Substitutions in a minibinder against an archaeal CBS domain-containing protein

The target is a CBS domain-containing protein from Archaea, possibly a single domain of it: MSDVMAVDVMIPCERVVRIGPEDHIAKARLVMSRNNVGGLPVTVGGRVIGFITLRDITLSPAPPGFKVREIMSREVICREKDTPVREIADLMVETGIQRIPIVDEGDLVGLVTQSSVIKAARDVL

The starting design, our first baseline, is a 66-residue minibinder: SSSSERFVRKLLDLMIQFLRNKMNDGSGNNDSLKKLIPEVEALKKSGSPEEALEEIFPELEKILDQ

Folding the sequences together gives this model.
Amino acid sequence: MSDVMAVDVMIPCERVVRIGPEDHIAKARLVMSRNNVGGLPVTVGGRVIGFITLRDITLSPAPPGFKVREIMSREVICREKDTPVREIADLMVETGIQRIPIVDEGDLVGLVTQSSVIKAARDVL
Amino acid sequence: SSSSERFVRKLLDLMIQFLRNKMNDGSGNNDSLKKLIPEVEALKKSGSPEEALEEIFPELEKILDQ
Repeated sequence: MSDVMAVDVMIPCERVVRIGPEDHIAKARLVMSRNNVGGLPVTVGGRVIGFITLRDITLSPAPPGFKVREIMSREVICREKDTPVREIADLMVETGIQRIPIVDEGDLVGLVTQSSVIKAARDVL
Repeated sequence: SSSSERFVRKLLDLMIQFLRNKMNDGSGNNDSLKKLIPEVEALKKSGSPEEALEEIFPELEKILDQ
């Protein structure tokens, strides 16, 4: 089986819905709903500084006027374009992480989701 | 090959995980998800992971496409 890399299956940067750290939580929730996504990378100038999910918002006692930076995860597990999809699948199963930003020296270049990996398996098998 | 078989089994684990996340998020049809998860679990144990994957893909495609 040929190695399929993150770059082959990722949502490319220009299609990755994202949010800023100074945006309000209410905006993050709206963006997730409008785009039918459960999580957003938090970026400044194209750099990934955090990740916020619908679960983060739902479980947080924070008022809706709070900023994304106040509830986002700051320890974001990221991978690079040349990461084998097999490694990404292992990581997702072992950790429960659903969404992995693909970065180049901290700059967002794509996003791999569980759906991304599963769809690729349909075509690779 | 045993390498390909191990990867397919990992994909079935990922699919189960994905379906459970969908159900917990409330973003899908929970009745369909409740039925699909035990089917994937059963097929995973059936001894042919490639056959199990092929059997489940048509239903899974409906969920993956949103």

Nothing here is measured; every structure and every effect on binding is a computed prediction.

Is the p.Met15Trp mutant predicted to bind the target more strongly? No, it appears to bind far more weakly. In the binder's first helix, Met15 rests against target Ile118. With tryptophan there, no reliable complex emerges, perhaps because a bulky, rigid ring cannot fit where a flexible chain does.

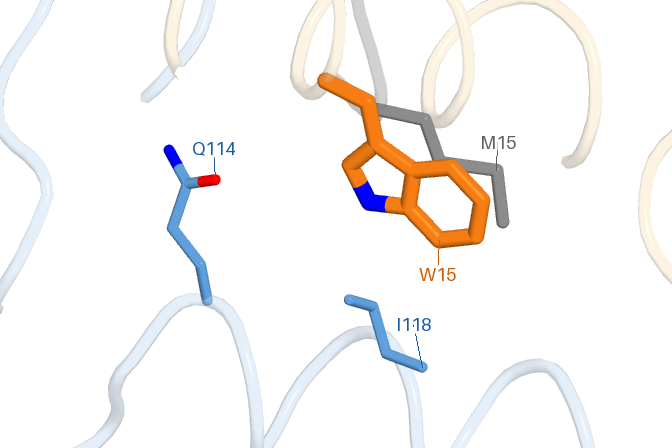
The p.Met15Trp substitution, with the old side chain gray, the new one orange, and target Gln114 and Ile118 blue. The close-ups each come from a single predicted structure, whose polar contacts are dashed; the text goes by what most predictions agree on, which may be fewer bonds.

Do p.Ser4Lys, p.Lys10Ile and p.Phe18Gln together favour or disfavour binding? They strongly disfavour predicted binding. In the baseline, Ser4 grazes target Met1, Lys10 forms a salt bridge with target Asp90, and Phe18 lies against target Gln114 and Ile118. The mutant cannot be placed with confidence. Losing the charge pair or the ring could be responsible, but their effects cannot be separated.

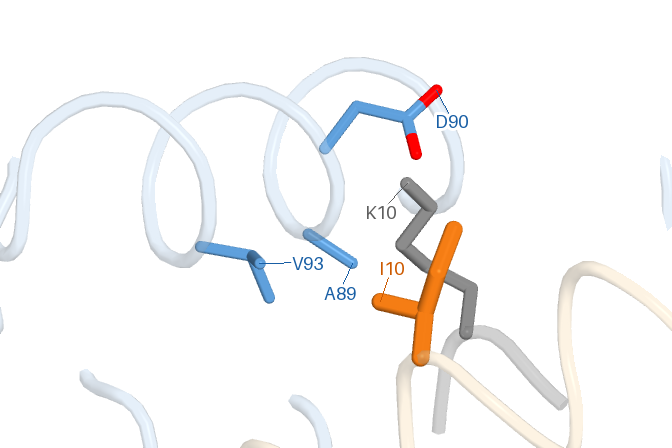
The p.Lys10Ile substitution beside target Ala89, Asp90 and Val93.

Should p.Gln17Phe be avoided? Yes, predicted binding drops sharply. Binder Gln17 hydrogen-bonds to target Gln114 and to the backbone of target Val93. A phenyl ring can make neither bond, which may be why the mutant has no dependable binding position.

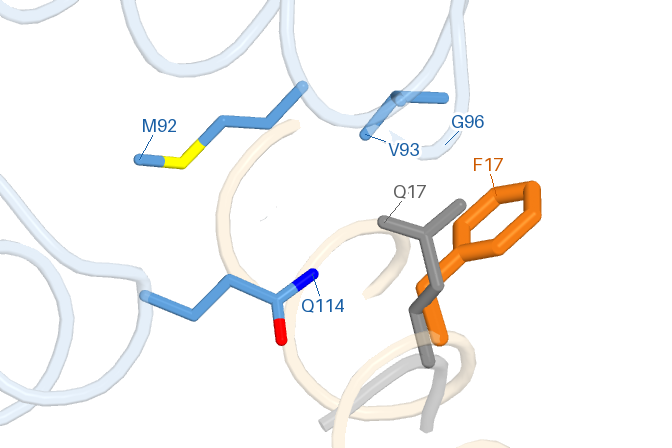
The p.Gln17Phe substitution with target Met92, Val93, Gly96 and Gln114.

Is the p.Lys10Asn mutant predicted to bind more strongly? Yes, and it becomes the baseline. Lysine's salt bridge to target Asp90 gives way to a hydrogen bond, and the shorter asparagine keeps contact with target Val93 but leaves Ala89. Binder Phe7 now reaches target Ala89, Val117 and Ala121. That nonpolar packing may outweigh the losses, which include binder Gln17's bond to the target backbone.

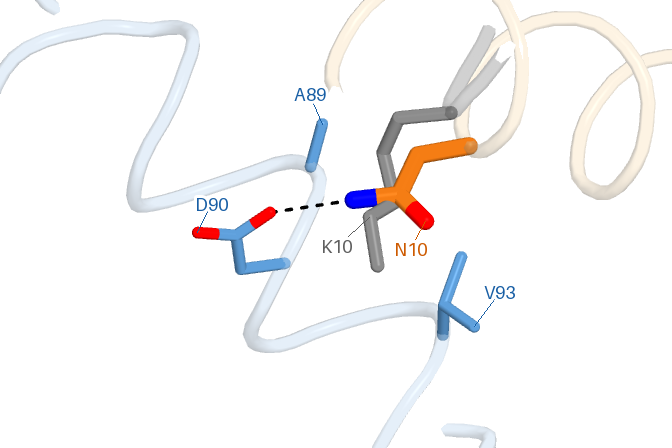
The p.Lys10Asn substitution beside target Ala89, Asp90 and Val93.

Does pairing p.Phe7His with p.Glu54Arg favour or disfavour binding? It disfavours modelled binding. Binder Phe7 touches target Arg86, Ala89, Val117, Ala121, Val124 and Leu125, a largely hydrophobic patch, whereas the more polar histidine retains only Arg86. In the binder's third helix, reversing the charge of Glu54 removes its salt bridge to target Arg122. Either loss could matter.

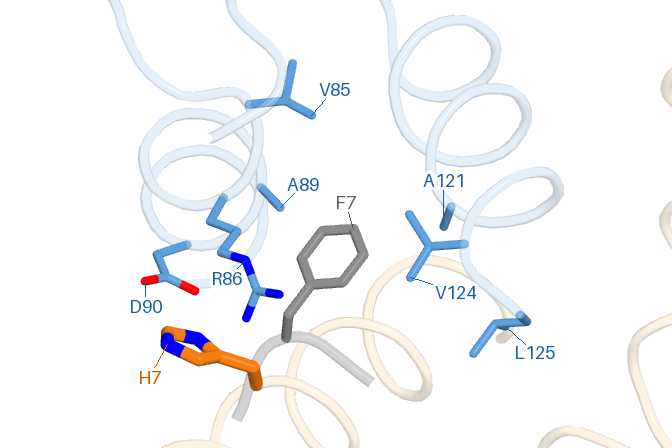
The p.Phe7His substitution among target residues including Arg86, Ala89, Ala121 and Leu125.

Should we avoid p.Asn10Arg with p.Leu64Gln? Yes, binding is expected to drop. Arginine trades the hydrogen bond to target Asp90 for salt bridges to Asp90 and Glu94, but binder Phe7 loses target Ala89, Val117 and Ala121. Near the binder's end, loop residue Leu64 covers target Ser115, Ile118 and Lys119, while glutamine only skims Ser115 and Lys119. The added charge pairs apparently cannot repay the lost packing.

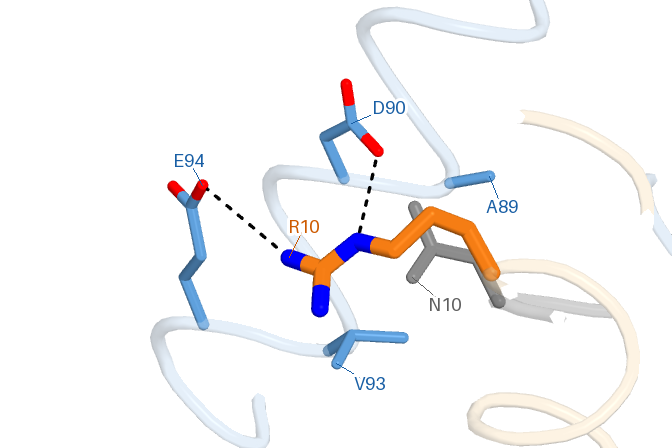
The p.Asn10Arg substitution with target Ala89, Asp90, Val93 and Glu94.

Is the mutant with p.Leu11Glu and p.Glu54Val predicted to bind more strongly? No, it appears much weaker, and yields no convincing complex. Binder Leu11 sits against target Val117, Ile118 and Ala121, where burying a carboxylate is likely to be costly. Valine also cannot preserve binder Glu54's salt bridge to target Arg122.

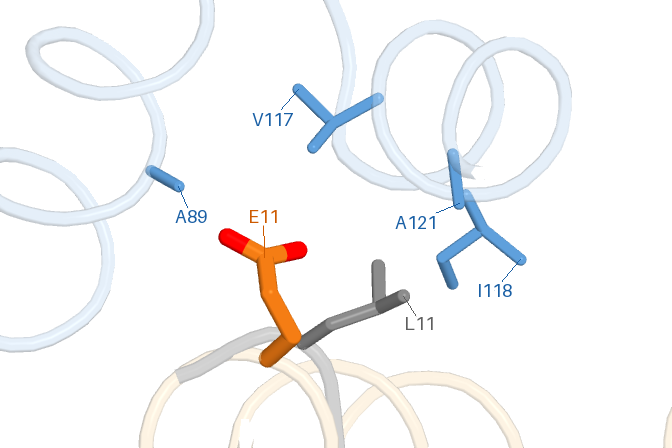
The p.Leu11Glu substitution, overlaid on the baseline pose, with target Ala89, Val117, Ile118 and Ala121.

Do p.Phe18Met and p.Leu53Phe together help or hinder binding? They hinder it in the prediction. At binder position 18, methionine keeps phenylalanine's contact with target Ile118 and adds Gln114. At position 53, phenylalanine keeps leucine's contact with target Leu125 and adds Ala121 and Arg122. Binder Phe7, however, loses target Val124 and Leu125, so crowding is possible, though the contacts offer no clear explanation.

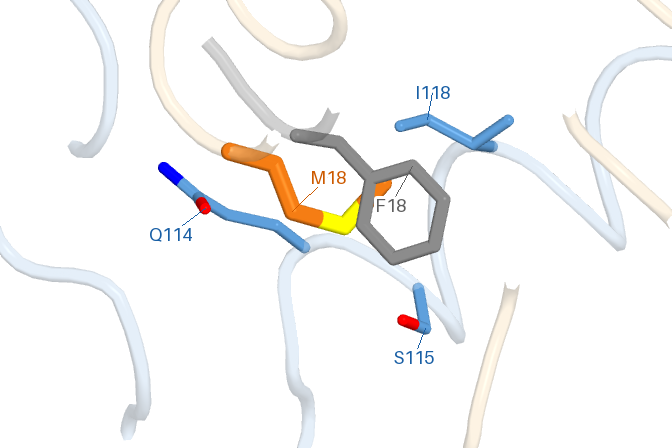
The p.Phe18Met substitution beside target Gln114, Ser115 and Ile118.

Should p.Phe7Ile with p.Leu11Glu be avoided? Yes, computed binding falls steeply. Binder Phe7 and Leu11 share the hydrophobic surface around target Val117 and Ala121, and the mutant finds no reliable seat there. Both mutants carrying Glu11 behave this way, which casts suspicion on the charge, although neither tests it alone.

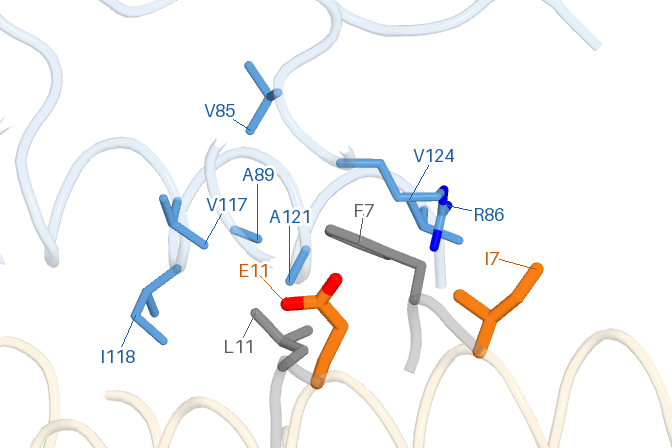
The p.Phe7Ile and p.Leu11Glu substitutions near target residues including Ala89, Val117, Ile118 and Ala121.

Is the mutant combining p.Leu14Val, p.Met15Pro and p.Leu64Gln predicted to bind more strongly? No, it appears far weaker, and the binder shifts. Its smaller Val14 loses leucine's contact with target Val93. Its Pro15 still touches target Ile118, but probably distorts the first helix. Its Gln64 abandons leucine's packing around target Ile118 for contacts with Asn36, Val37 and Gly38.

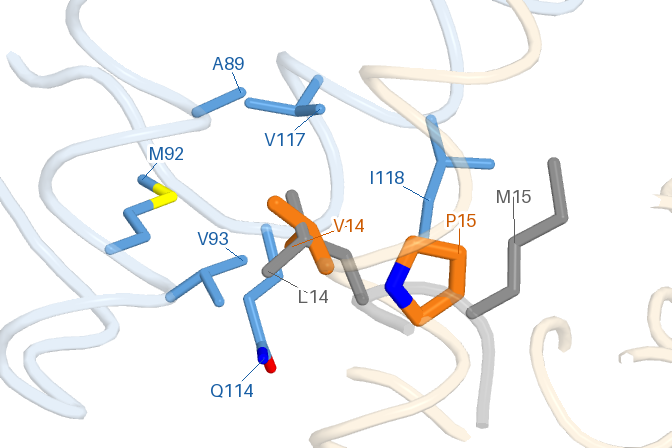
The p.Leu14Val and p.Met15Pro substitutions near target residues including Met92, Val93 and Ile118.

Do p.Arg6Trp and p.Phe18Trp together favour or disfavour binding? They heavily disfavour predicted binding. Binder Arg6 forms a salt bridge with target Asp90, whereas Trp6 finds no lasting partner. Binder Trp18 extends phenylalanine's contact with target Ile118 to Gln114 and Ser115. This seemingly cannot offset losing both the bridge and the backbone hydrogen bond between binder Ser3 and target Arg86.

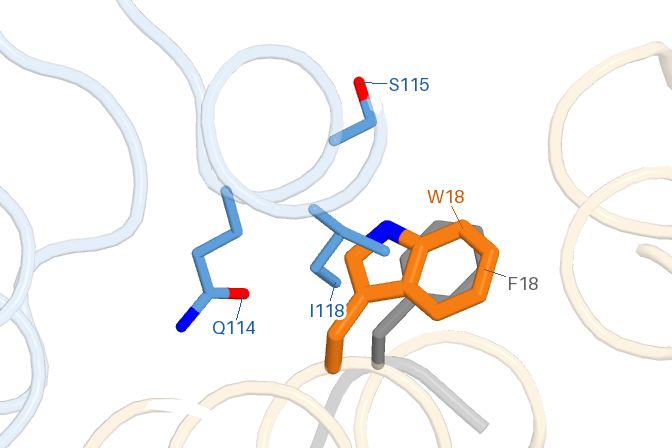
The p.Phe18Trp substitution beside target Gln114, Ser115 and Ile118.

Should the combination of p.Leu14Ile, p.Glu54Phe and p.Phe57Leu be avoided? No, it boosts predicted binding, and all three enter the baseline. Binder Ile14 keeps leucine's contacts with target Ala89, Met92, Val93 and Gln114 while swapping Val117 for Ile118. Binder Phe54 gives up the salt bridge to lie against target Arg122 and Leu125, and binder Leu57 preserves contact with target Ala121 and Arg122. An arginine offers a surface for a ring as well as a charge, which may help here, but the gain belongs to the set.

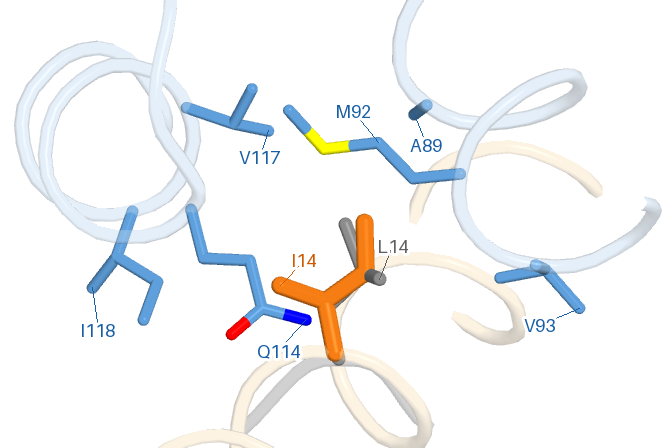
The p.Leu14Ile substitution among target Ala89, Met92, Val93, Gln114, Val117 and Ile118.

Is the p.Leu11Gln mutant predicted to bind more strongly? No, it appears to bind far more weakly. Leucine's packing against target Val117, Ile118 and Ala121 gives way to an uncertain placement of the whole binder. Glutamine is uncharged and is the only change, suggesting that polarity is enough to spoil this site.

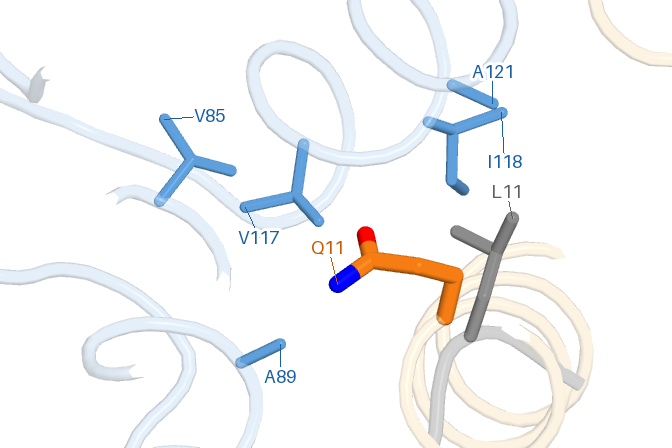
The p.Leu11Gln substitution, overlaid on the baseline pose, near target residues including Val117, Ile118 and Ala121.

Does p.Phe7Tyr with p.Leu57Met work for or against binding? The pair is predicted to work against it. Binder Tyr7 retains target Arg86, Ala89 and Val124 but loses Val117 and Leu125, perhaps because its hydroxyl suits this nonpolar patch poorly. Binder Met57 also leaves target Ala121 and Arg122 for Leu125, so the cost may be shared.

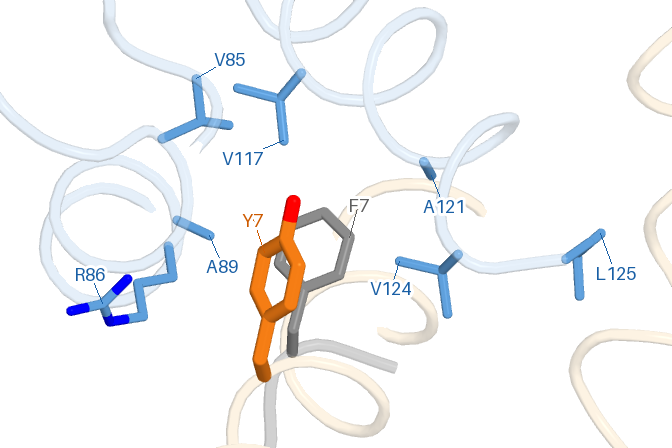
The p.Phe7Tyr substitution among target residues including Arg86, Val117, Val124 and Leu125.

Should we avoid combining p.Phe7Glu, p.Asn10Gln and p.Met15Ile? Yes, modelled binding drops, and the binder slides. Phenylalanine's broad packing dwindles to a brush between binder Glu7 and target Leu125. Binder Gln10 loses asparagine's contacts, including the hydrogen bond to target Asp90, while binder Ile15 still meets target Ile118. Putting a charge on the hydrophobic patch is a plausible cause, though it is not isolated.

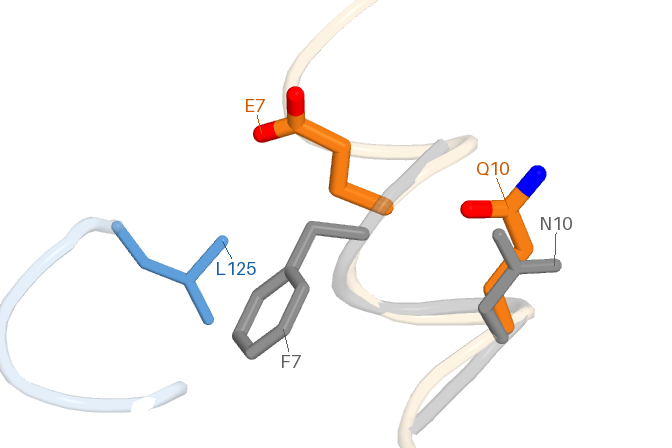
The p.Phe7Glu and p.Asn10Gln substitutions with target Leu125, the old binder overlaid on the new pose.

Is the p.Ser4Glu mutant predicted to bind more strongly? No, it appears comparable, so the baseline keeps serine. Binder Ser4 only grazes target Arg86 and Leu125, while the longer glutamate settles against Leu125. The binder's tail also gains backbone hydrogen bonds to target Lys119 and Thr113, without evident benefit.

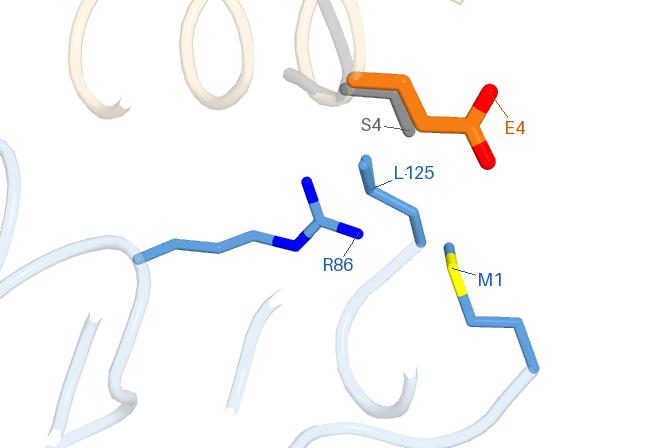
The p.Ser4Glu substitution with target Met1, Arg86 and Leu125.

Do p.Ser3Gly and p.Ile14Leu together favour or disfavour binding? They disfavour computed binding. Glycine keeps the backbone hydrogen bond to target Arg86 but loses the one from serine's side chain, and may loosen the helix. Restoring binder Leu14 exchanges target Ile118 for Val117. That fits a preference for isoleucine without establishing it.

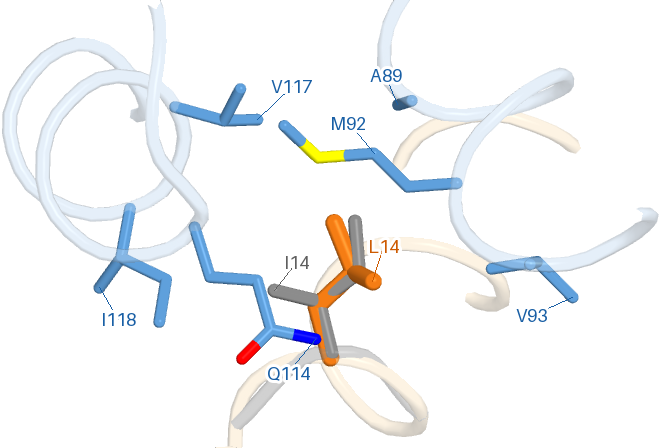
The p.Ile14Leu substitution among target Ala89, Met92, Val93, Gln114, Val117 and Ile118.

Should p.Ser4Glu with p.Glu50Lys be avoided? No, the pair boosts predicted binding and joins the baseline. Binder Glu4 again turns a faint touch on target Leu125 into packing, while binder residue 50 hardly reaches Leu125 before or after. Since p.Ser4Glu alone is neutral, Lys50 seems to make the difference, by itself or with Glu4. Its target contacts do not explain why; more favourable charge interactions within the binder are one possibility.

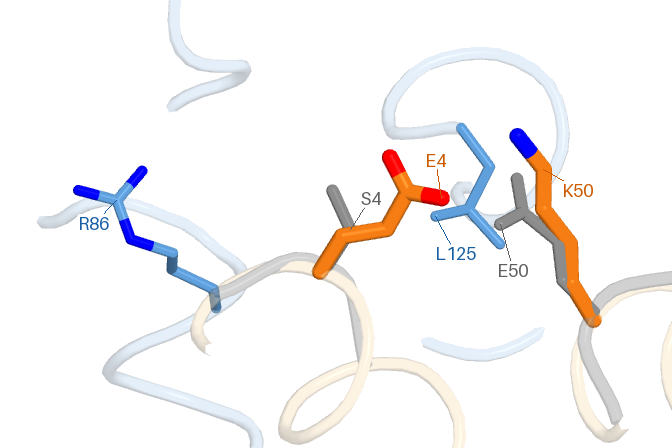
The p.Ser4Glu and p.Glu50Lys substitutions with target Arg86 and Leu125.

Is the mutant with p.Arg6Asp, p.Leu57Arg and p.Gln66Met predicted to bind more strongly? No, it appears much weaker. Binder Asp6 forfeits the salt bridge to target Asp90. Binder Arg57 touches target Arg122, as leucine does, and bonds to its backbone, but brings like charges together. Binder Met66 loses glutamine's packing against target Ile11 and its hydrogen bond to the backbone of target Arg15. Each could contribute.

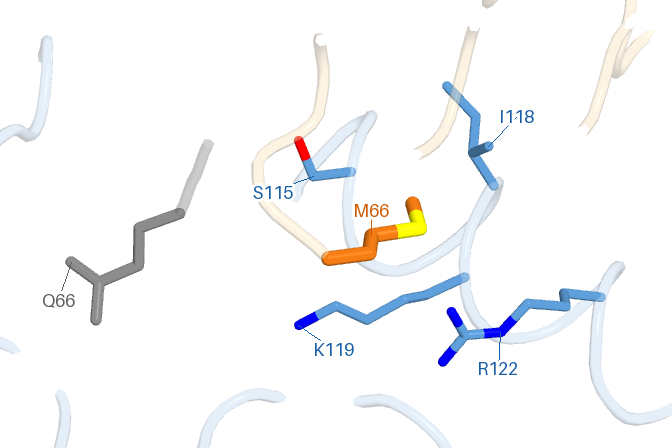
The p.Gln66Met substitution with target Ser115, Ile118, Lys119 and Arg122, the old binder overlaid on the new pose.

The best design carries p.Ser4Glu, p.Lys10Asn, p.Leu14Ile, p.Glu50Lys, p.Glu54Phe and p.Phe57Leu, and is predicted to bind far better than the start: SSSEERFVRNLLDIMIQFLRNKMNDGSGNNDSLKKLIPEVEALKKSGSPKEALFEILPELEKILDQ

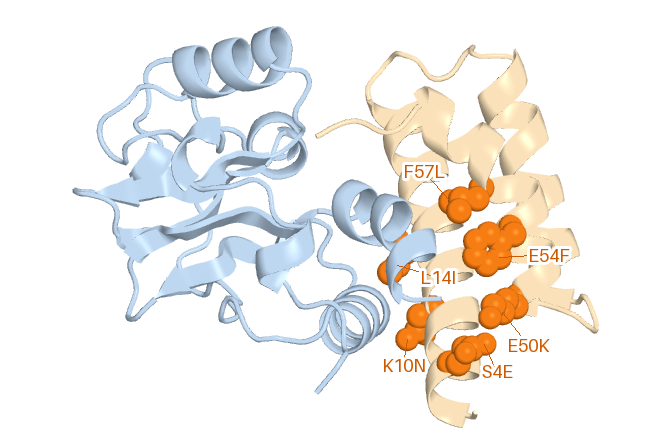
The final complex, with the target pale blue, the binder pale orange and the side chains that differ from the start as orange spheres.

What, then, does this target want? The predictions favour a hydrophobic helical face, with binder Phe7, Leu11, Ile14, Met15 and Phe18 covering the surface around target Ala89, Val93, Val117, Ile118 and Ala121. Binder Phe54 and Leu57 extend that packing to target Arg122, and binder Leu64 to target Lys119. Around the edge, they favour matched polar partners: binder Arg6 and the short amide of Asn10 for target Asp90, binder Gln17 for target Gln114, and binder Glu61 for target Arg122. Binder Glu4 and Lys50 are favoured together.

The predictions argue most directly against a polar residue at binder position 11 and aromatic bulk at 15 or 17. With less certainty, because the substitutions come in groups, they also disfavour polarity at 7 or 64, proline within the first helix, and like charges facing target Asp90 or Arg122.